The target is the UPF0425 pyridoxal phosphate-dependent protein MTH_1914 from Methanothermobacter thermautotrophicus.

Target sequence: MLEDPVNEVKRREHALRIIGEKMKKHGRDGIYDLTGLSGGFPLEEEDLDLIETYVGPAIFEEKLQEAGREHMGGEMIAAFNRTSSAILAAVLALTEPGSTVFHYLPELPSHPSVPGSTELASAGYQETEDFTEKPPADTSLVVVTGSTMDHRVVGESDLVRVIEIAHDAGIPVLVDDASGARLRTVLYGQRRACDLGADLAVTSTDKLMHGPRGGLMAGRAELIERVKSKAYQFGLEAQPPLVAAMVRALEEFEPSEIRDAIKRKEEFLRDFRGPEVEETPTGFIIKSSSLEDLQGSGYDGDEISTALSMILLSEHGIVTIPAVGMPGASKTLRFDLAARDAGRIEISFLREAIYDAIKLVSGFINDDEKMRRLILG

Starting minibinder sequence: SEEYKKEARRELFQDVLLAVDLLKDNPEGKEEFKKEYDKAKAELKKEDPSKEKVKEIRESIERIIGLL

Predicted structure:
Amino acid sequence: MLEDPVNEVKRREHALRIIGEKMKKHGRDGIYDLTGLSGGFPLEEEDLDLIETYVGPAIFEEKLQEAGREHMGGEMIAAFNRTSSAILAAVLALTEPGSTVFHYLPELPSHPSVPGSTELASAGYQETEDFTEKPPADTSLVVVTGSTMDHRVVGESDLVRVIEIAHDAGIPVLVDDASGARLRTVLYGQRRACDLGADLAVTSTDKLMHGPRGGLMAGRAELIERVKSKAYQFGLEAQPPLVAAMVRALEEFEPSEIRDAIKRKEEFLRDFRGPEVEETPTGFIIKSSSLEDLQGSGYDGDEISTALSMILLSEHGIVTIPAVGMPGASKTLRFDLAARDAGRIEISFLREAIYDAIKLVSGFINDDEKMRRLILG
Amino acid sequence: SEEYKKEARRELFQDVLLAVDLLKDNPEGKEEFKKEYDKAKAELKKEDPSKEKVKEIRESIERIIGLL
């Protein structure tokens, strides 16, 4: 069922129709988006009148600099379409053909944006998990991953050490701090990358905050100006609606909301029993293998997780990735308690909704036609 | 055996579903259930769990949730 790519499209379209119906009946408050991947464009109504190609930047530039420096540090801020766009612009601006980009990260393999950008710059790419390793002699840029895609973070002492090693060699440092800008600082009490001496740092404003999928870069003014110049040559800079939304998201950001996610997770787990749970920094995953084992049906754990996601949506208005994810997205039943709606869902209700969904799925797992209708519509 | 462990875990999970409903307004019962559940789960994680211990714990759970 889920193996057919056409069915993944049908599932997503079915979920979107259910969301639309609930929006019509109960309004936005009838939906609890717990995906953690659905930031937004927190624009105010008056902002819409000012979003123009040239007027928008003129209005929002000062706000971007003020809010961005407050959040990231550094001397100057730049905004890009995506974190990957910011990384590409930095690599193109700061490396020369035939030089090396040296990449430190807590766990291999790297996100493809750094090696891919390096290839476009006609530079060599090398990476390491050894934060004591010196970069090769022909290195023109050091990149450090602040946190991996599974939220493994670099230690602060390791980050400082790499910055010192690079600066002793005269090499600028870019910290790829997508989730790390908030994960490291809010949850692990580390200082911001620019405060530790990084020359550039970049984050995505949808990671652990409610902004758009945009790249926010901070750093030394002279380097930011060079990166911006390169970005304009290739259209990598953020458009006015994106900049405005990033500014509003930065103004709204409250670090306590991320710490509150930890409290919500602890409250949930304290009283949740049954399926095995894997913790994430700001939420949890109900393990698909445990669901498969406990149901004892002919369906695998991912199919059961997807069915539960559809029931949570249809019965309780709770949105999770298996229901709304793009084709090929993870099918694990994951809940992010730093997500947009996590602050307005009662944790006891969330536990009850999950138990209710598990009870209800038993009526579907022995009937292929019912199961197909549940998932695909 | 692995089949015994699977069946015992499924039975214990049915106890969870019943406890959610039957102990809804009983905070003391919820705490007692939670303690007994955790004991049973810990026993079932062993390579060679005691069937007698699991049976005793499940009988305690049934008493807590009111099934006898």

Every structure and outcome here is a computed prediction about the interface, not a laboratory measurement.

## Arg9 to Tyr, Lys34 to Asn, Tyr37 to Pro

The first mutant changes Arg9 to Tyr in binder helix 1, along with Lys34 to Asn and Tyr37 to Pro in helix 2. Its predicted affinity is far lower than that of the starting design, which serves as the baseline.

In the baseline, Lys34 forms a salt bridge with target Asp271 and lies against target Arg273. Tyr37 also rests on that arginine and hydrogen-bonds to the backbone of target Gly274, while Arg9 only grazes the target. The mutant cannot be placed reliably on the target. Proline lacks tyrosine's ring hydroxyl and tends to disrupt helices, making it a likely culprit, but the effects of these mutations cannot be separated.

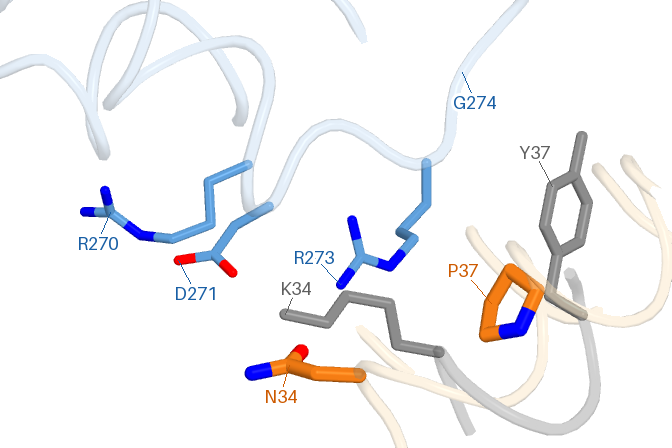
Lys34 to Asn and Tyr37 to Pro, with old side chains in gray, new ones in orange, and target Arg270, Asp271, Arg273 and Gly274 in blue. Dashes in these pictures mark polar contacts in a single prediction; the discussion ignores those that don't recur across predictions.

## Val16 to Ala

Changing Val16 to Ala in binder helix 1 is predicted to diminish binding greatly. Valine sits against target Arg273, in a loop, and target Tyr355, in a helix. With alanine, no convincing bound arrangement emerges, probably because a lone methyl group cannot fill the space between these large side chains.

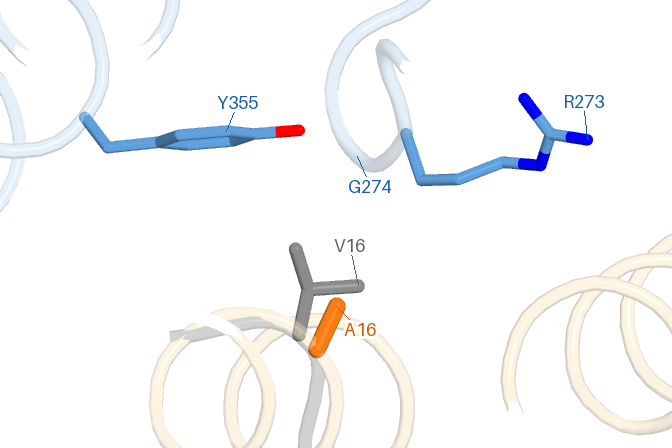
Val16 to Ala, overlaid on the baseline pose, with target Arg273, Gly274 and Tyr355.

## Asp38 to Val

With Asp38 to Val in binder helix 2, predicted binding is much weaker. The aspartate forms a salt bridge with target Arg273, and without it the binder's placement becomes uncertain. Valine offers no countercharge, so a reasonable inference is that the arginine, which lies among the binder's side chains, needs an acidic partner to sit there favorably.

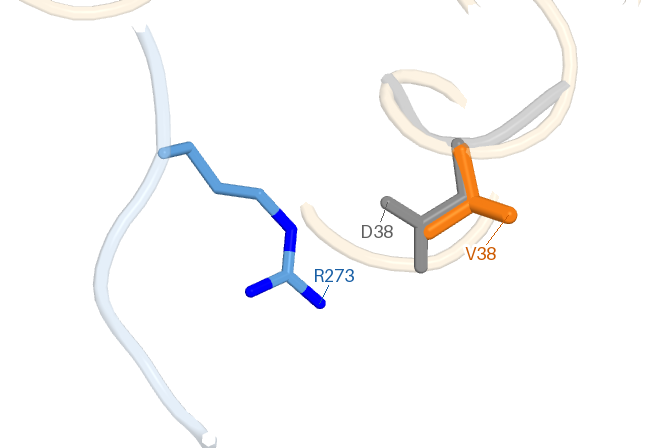
Asp38 to Val, superimposed on the baseline pose, beside target Arg273.

## Lys6 to Asn, Val20 to Ile, Tyr37 to Asp

This mutant combines Lys6 to Asn and Val20 to Ile in binder helix 1 with Tyr37 to Asp in helix 2. It is far inferior to the baseline by the score.

Lys6 has no lasting target contact, Val20 leans on target Tyr355, and Tyr37 engages the target loop at Arg273 and Gly274. The mutant's contacts are too uncertain to read. Aspartate might attract the arginine, but it has neither tyrosine's broad face nor its reach. That loss could explain the outcome, although crowding by the larger isoleucine is also possible.

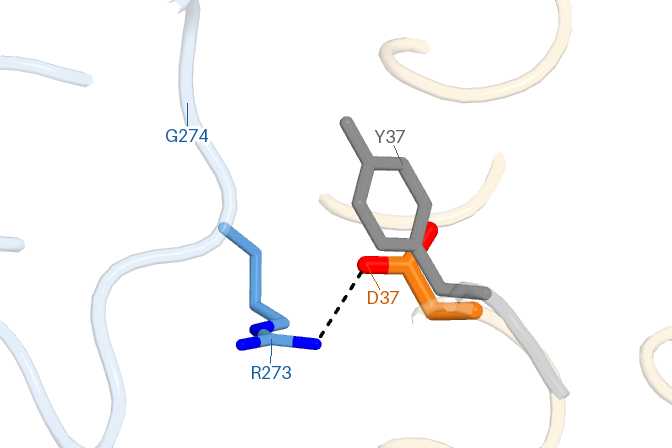
Tyr37 to Asp, with target Arg273 and Gly274.

## Phe13 to Ala

The mutation Phe13 to Ala, in binder helix 1, gives a much lower predicted affinity. The phenyl ring nestles among the target's loop residues Gly274 and Pro275 and its helical residues Leu294 and Ile358. Alanine is too small to span this largely nonpolar patch, and the mutant has no well-defined position on the target, suggesting that the ring is a hydrophobic anchor.

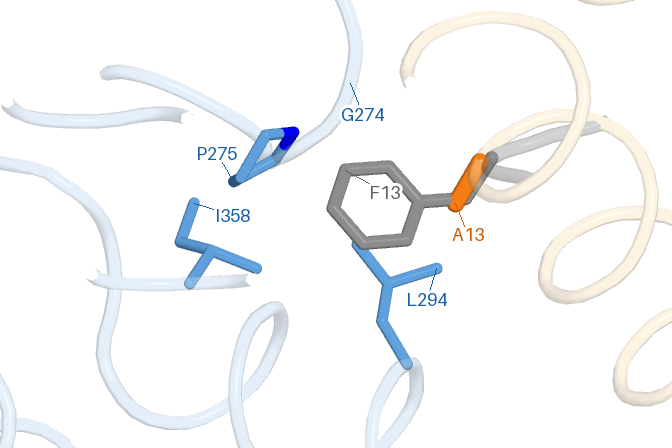
Phe13 to Ala, laid onto the baseline pose, with target Gly274, Pro275, Leu294 and Ile358.

## Lys34 to Glu

The charge reversal Lys34 to Glu, in binder helix 2, is predicted to diminish binding. Glutamate still lies along target Arg273, but the salt bridge to target Asp271 gives way to a close approach of negative charges. Repulsion is the likely cost. Elsewhere, binder Phe13 gains contact with target Tyr355, and binder Lys41 loses its salt bridge to target Glu276.

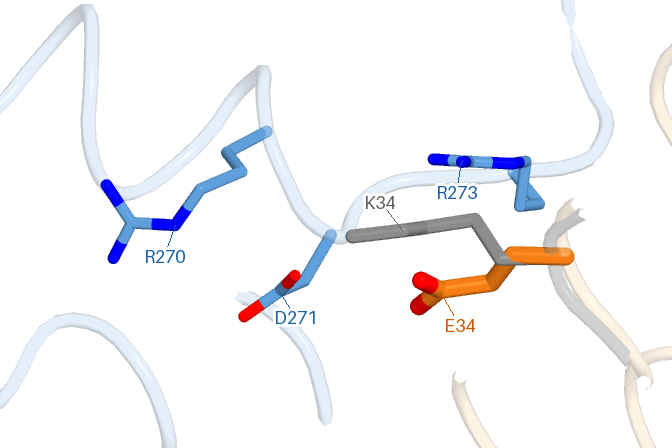
Lys34 to Glu, with target Arg270, Asp271 and Arg273.

## Arg10 to Lys

Changing Arg10 to Lys in binder helix 1 makes predicted binding far weaker. The arginine hydrogen-bonds to the backbone of target Asp293 and rests against target Leu294, whereas the lysine mutant yields no trustworthy complex. Because the charge is preserved, the important feature appears to be arginine's reach or its flat, hydrogen-bonding guanidinium group.

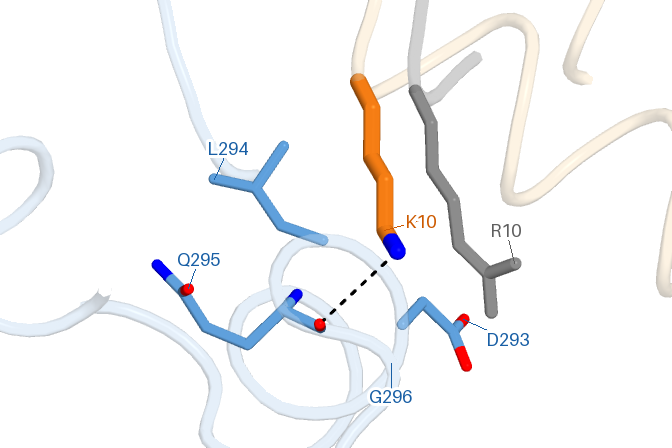
Arg10 to Lys, with target Asp293, Leu294, Gln295 and Gly296.

## Arg10 to Gln

At the same binder position, Arg10 to Gln is markedly inferior to the baseline by the score. Glutamine can donate hydrogen bonds, but it is shorter and neutral, and the binding geometry is again unresolved. Both substitutions suggest that arginine is particularly well shaped to reach the target's Asp293 backbone while covering Leu294.

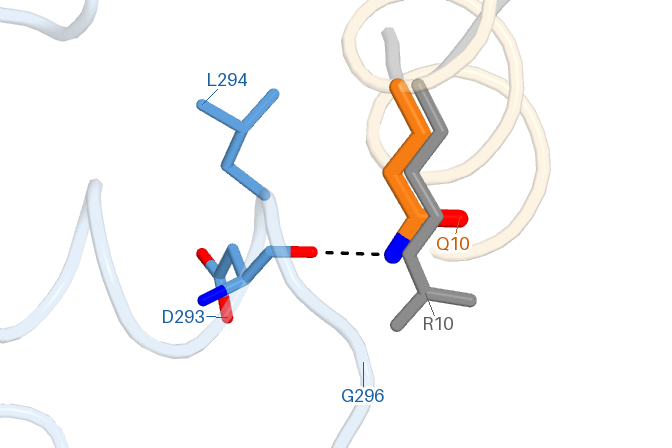
Arg10 to Gln, with target Asp293, Leu294 and Gly296.

## Lys41 to Ser

The mutation Lys41 to Ser, in binder helix 2, is predicted to boost binding, and this mutant becomes the baseline. Lysine forms a salt bridge with target Glu276, while serine makes no persistent contact with the target, so the contacts do not explain the gain. Possibly the ion pair does not repay the cost of desolvating and immobilizing a long side chain.

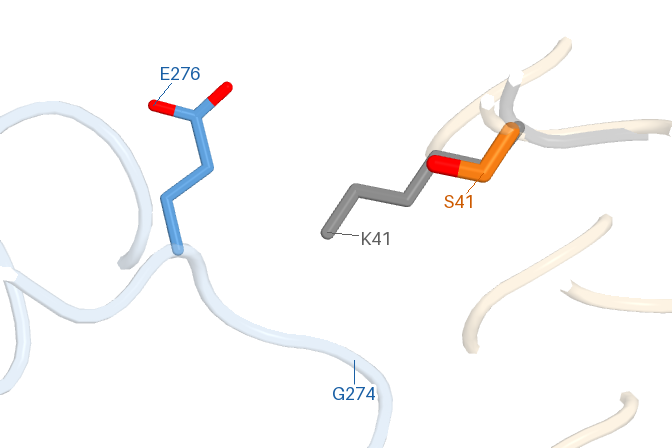
Lys41 to Ser, with target Gly274 and Glu276.

## Lys6 to Arg, Glu32 to Lys, Lys34 to Met

Built on the Ser41 baseline, this mutant adds Lys6 to Arg in binder helix 1, plus Glu32 to Lys and Lys34 to Met in helix 2. Predicted affinity is higher, and all three mutations pass into the new baseline.

Arg6, like the lysine before it, only brushes target Asp293, and position 32 has no regular partner on the target in either form. Met34 gives up the salt bridge with target Asp271 and instead fits against both Asp271 and Arg273. Methionine is long and flexible like lysine and lacks glutamate's negative charge, which may suit a spot bordered by both an acid and a base.

Elsewhere, binder Arg9 gains a salt bridge with target Asp293, and binder Glu31 no longer sits close to the like charge of target Asp271. Any of these shifts could contribute, so no single mutation can take the credit.

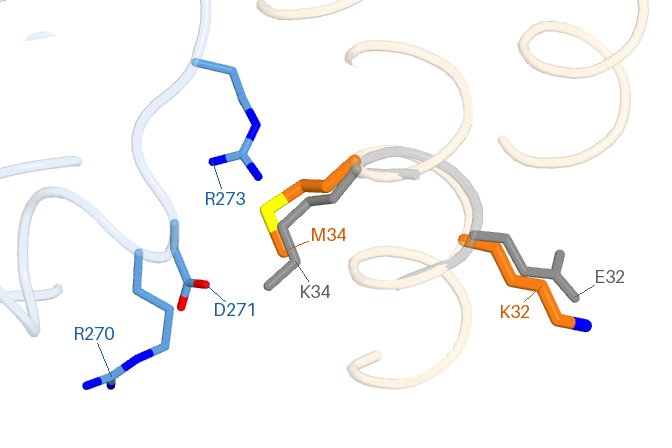
Lys34 to Met and Glu32 to Lys, with target Arg270, Asp271 and Arg273.

## Glu11 to Gln, Asp48 to Asn, Glu62 to Leu

Together, Glu11 to Gln in binder helix 1, Asp48 to Asn in a loop and Glu62 to Leu in helix 3 leave predicted affinity essentially unchanged. None of these positions engages the target consistently before or after mutation, which probably explains why removing their charges matters so little. The mutations are not carried forward.

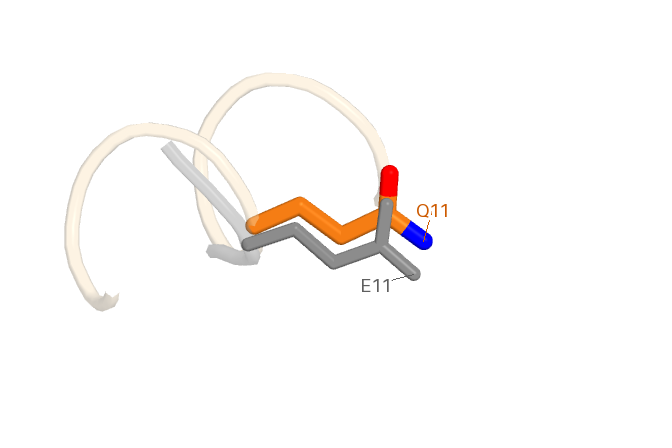
Glu11 to Gln, with no target residue near enough to be drawn.

## Glu11 to Gln, Leu18 to Asn, Asp48 to Asn

Here Glu11 to Gln and Asp48 to Asn come with Leu18 to Asn in binder helix 1. Predicted binding is about the same, and the baseline stands. Neither the old nor the new side chains keep hold of the target. Although position 18 directly follows the interface residue Leu17, successive side chains in a helix point in different directions, which may account for its tolerance.

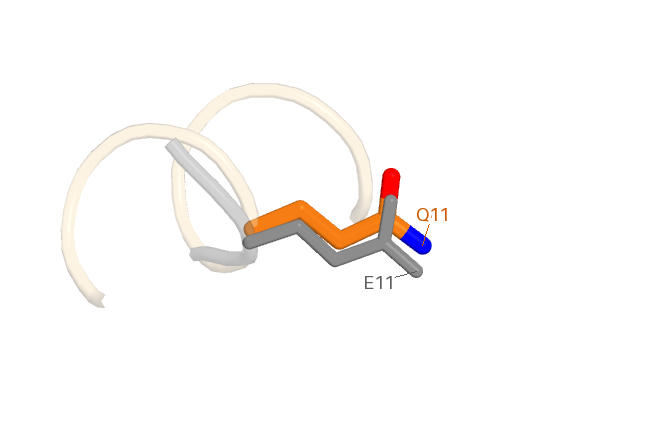
Glu11 to Gln in this mutant, with no target residue within drawing range.

## Leu17 to Trp

With Leu17 to Trp in binder helix 1, predicted affinity is far lower, and the baseline keeps its leucine. Leu17 rests against target Lys359. Tryptophan retains that contact and also reaches target Ile358, while binder Arg6 settles against target Asp293. However, the salt bridge between binder Asp21 and target Lys359 disappears. The bulky indole may push these partners apart or fit poorly itself, at a cost that the added contacts do not recover.

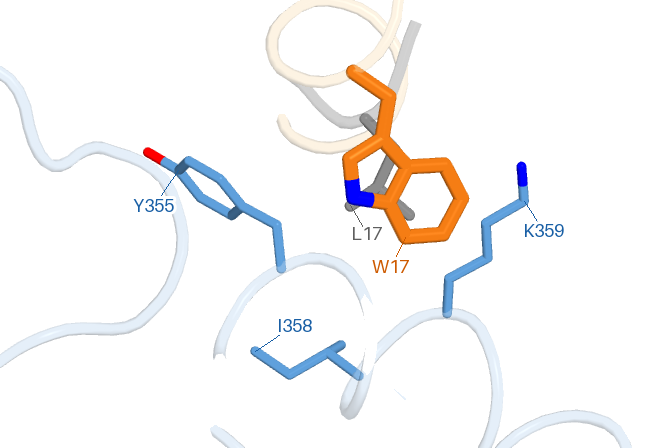
Leu17 to Trp, with target Tyr355, Ile358 and Lys359.

## The final design

The best design overall carries Lys6 to Arg, Glu32 to Lys, Lys34 to Met and Lys41 to Ser. Its predicted binding is much stronger than that of the starting design, and its interface is modelled with confidence.

Final sequence: SEEYKREARRELFQDVLLAVDLLKDNPEGKEKFMKEYDKASAELKKEDPSKEKVKEIRESIERIIGLL

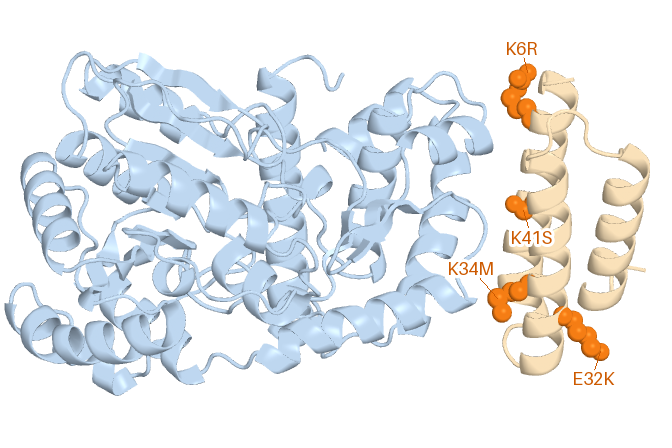
The whole final complex, with the target in pale blue, the binder in pale orange and the side chains that differ from the start as orange spheres.

## What the predictions favor

On binder helix 1, the predictions favor a large nonpolar ring at position 13 for the patch around target Pro275, Leu294 and Ile358. Moderately sized aliphatic side chains accompany it: Val16 against target Arg273 and Tyr355, Val20 against Tyr355, and Leu17 against Lys359. Position 10 prefers arginine, which reaches the target backbone at Asp293. At either end of this stretch, binder Arg9 and Asp21 pair with target Asp293 and Lys359 respectively, though neither is tested alone.

On helix 2, the favored arrangement surrounds target Arg273 with an aromatic hydrogen-bonding residue at 37, an acid at 38 and a long, nonacidic side chain at 34. The evidence for Tyr37 and Met34 comes only from combined mutations. At position 41, serine is preferred to lysine despite the lost salt bridge.

The predictions argue against trimming binder Phe13 or Val16 to alanine, replacing Arg10 even with lysine, making position 38 nonpolar, placing an acid at 34 beside target Asp271, or enlarging Leu17 to tryptophan.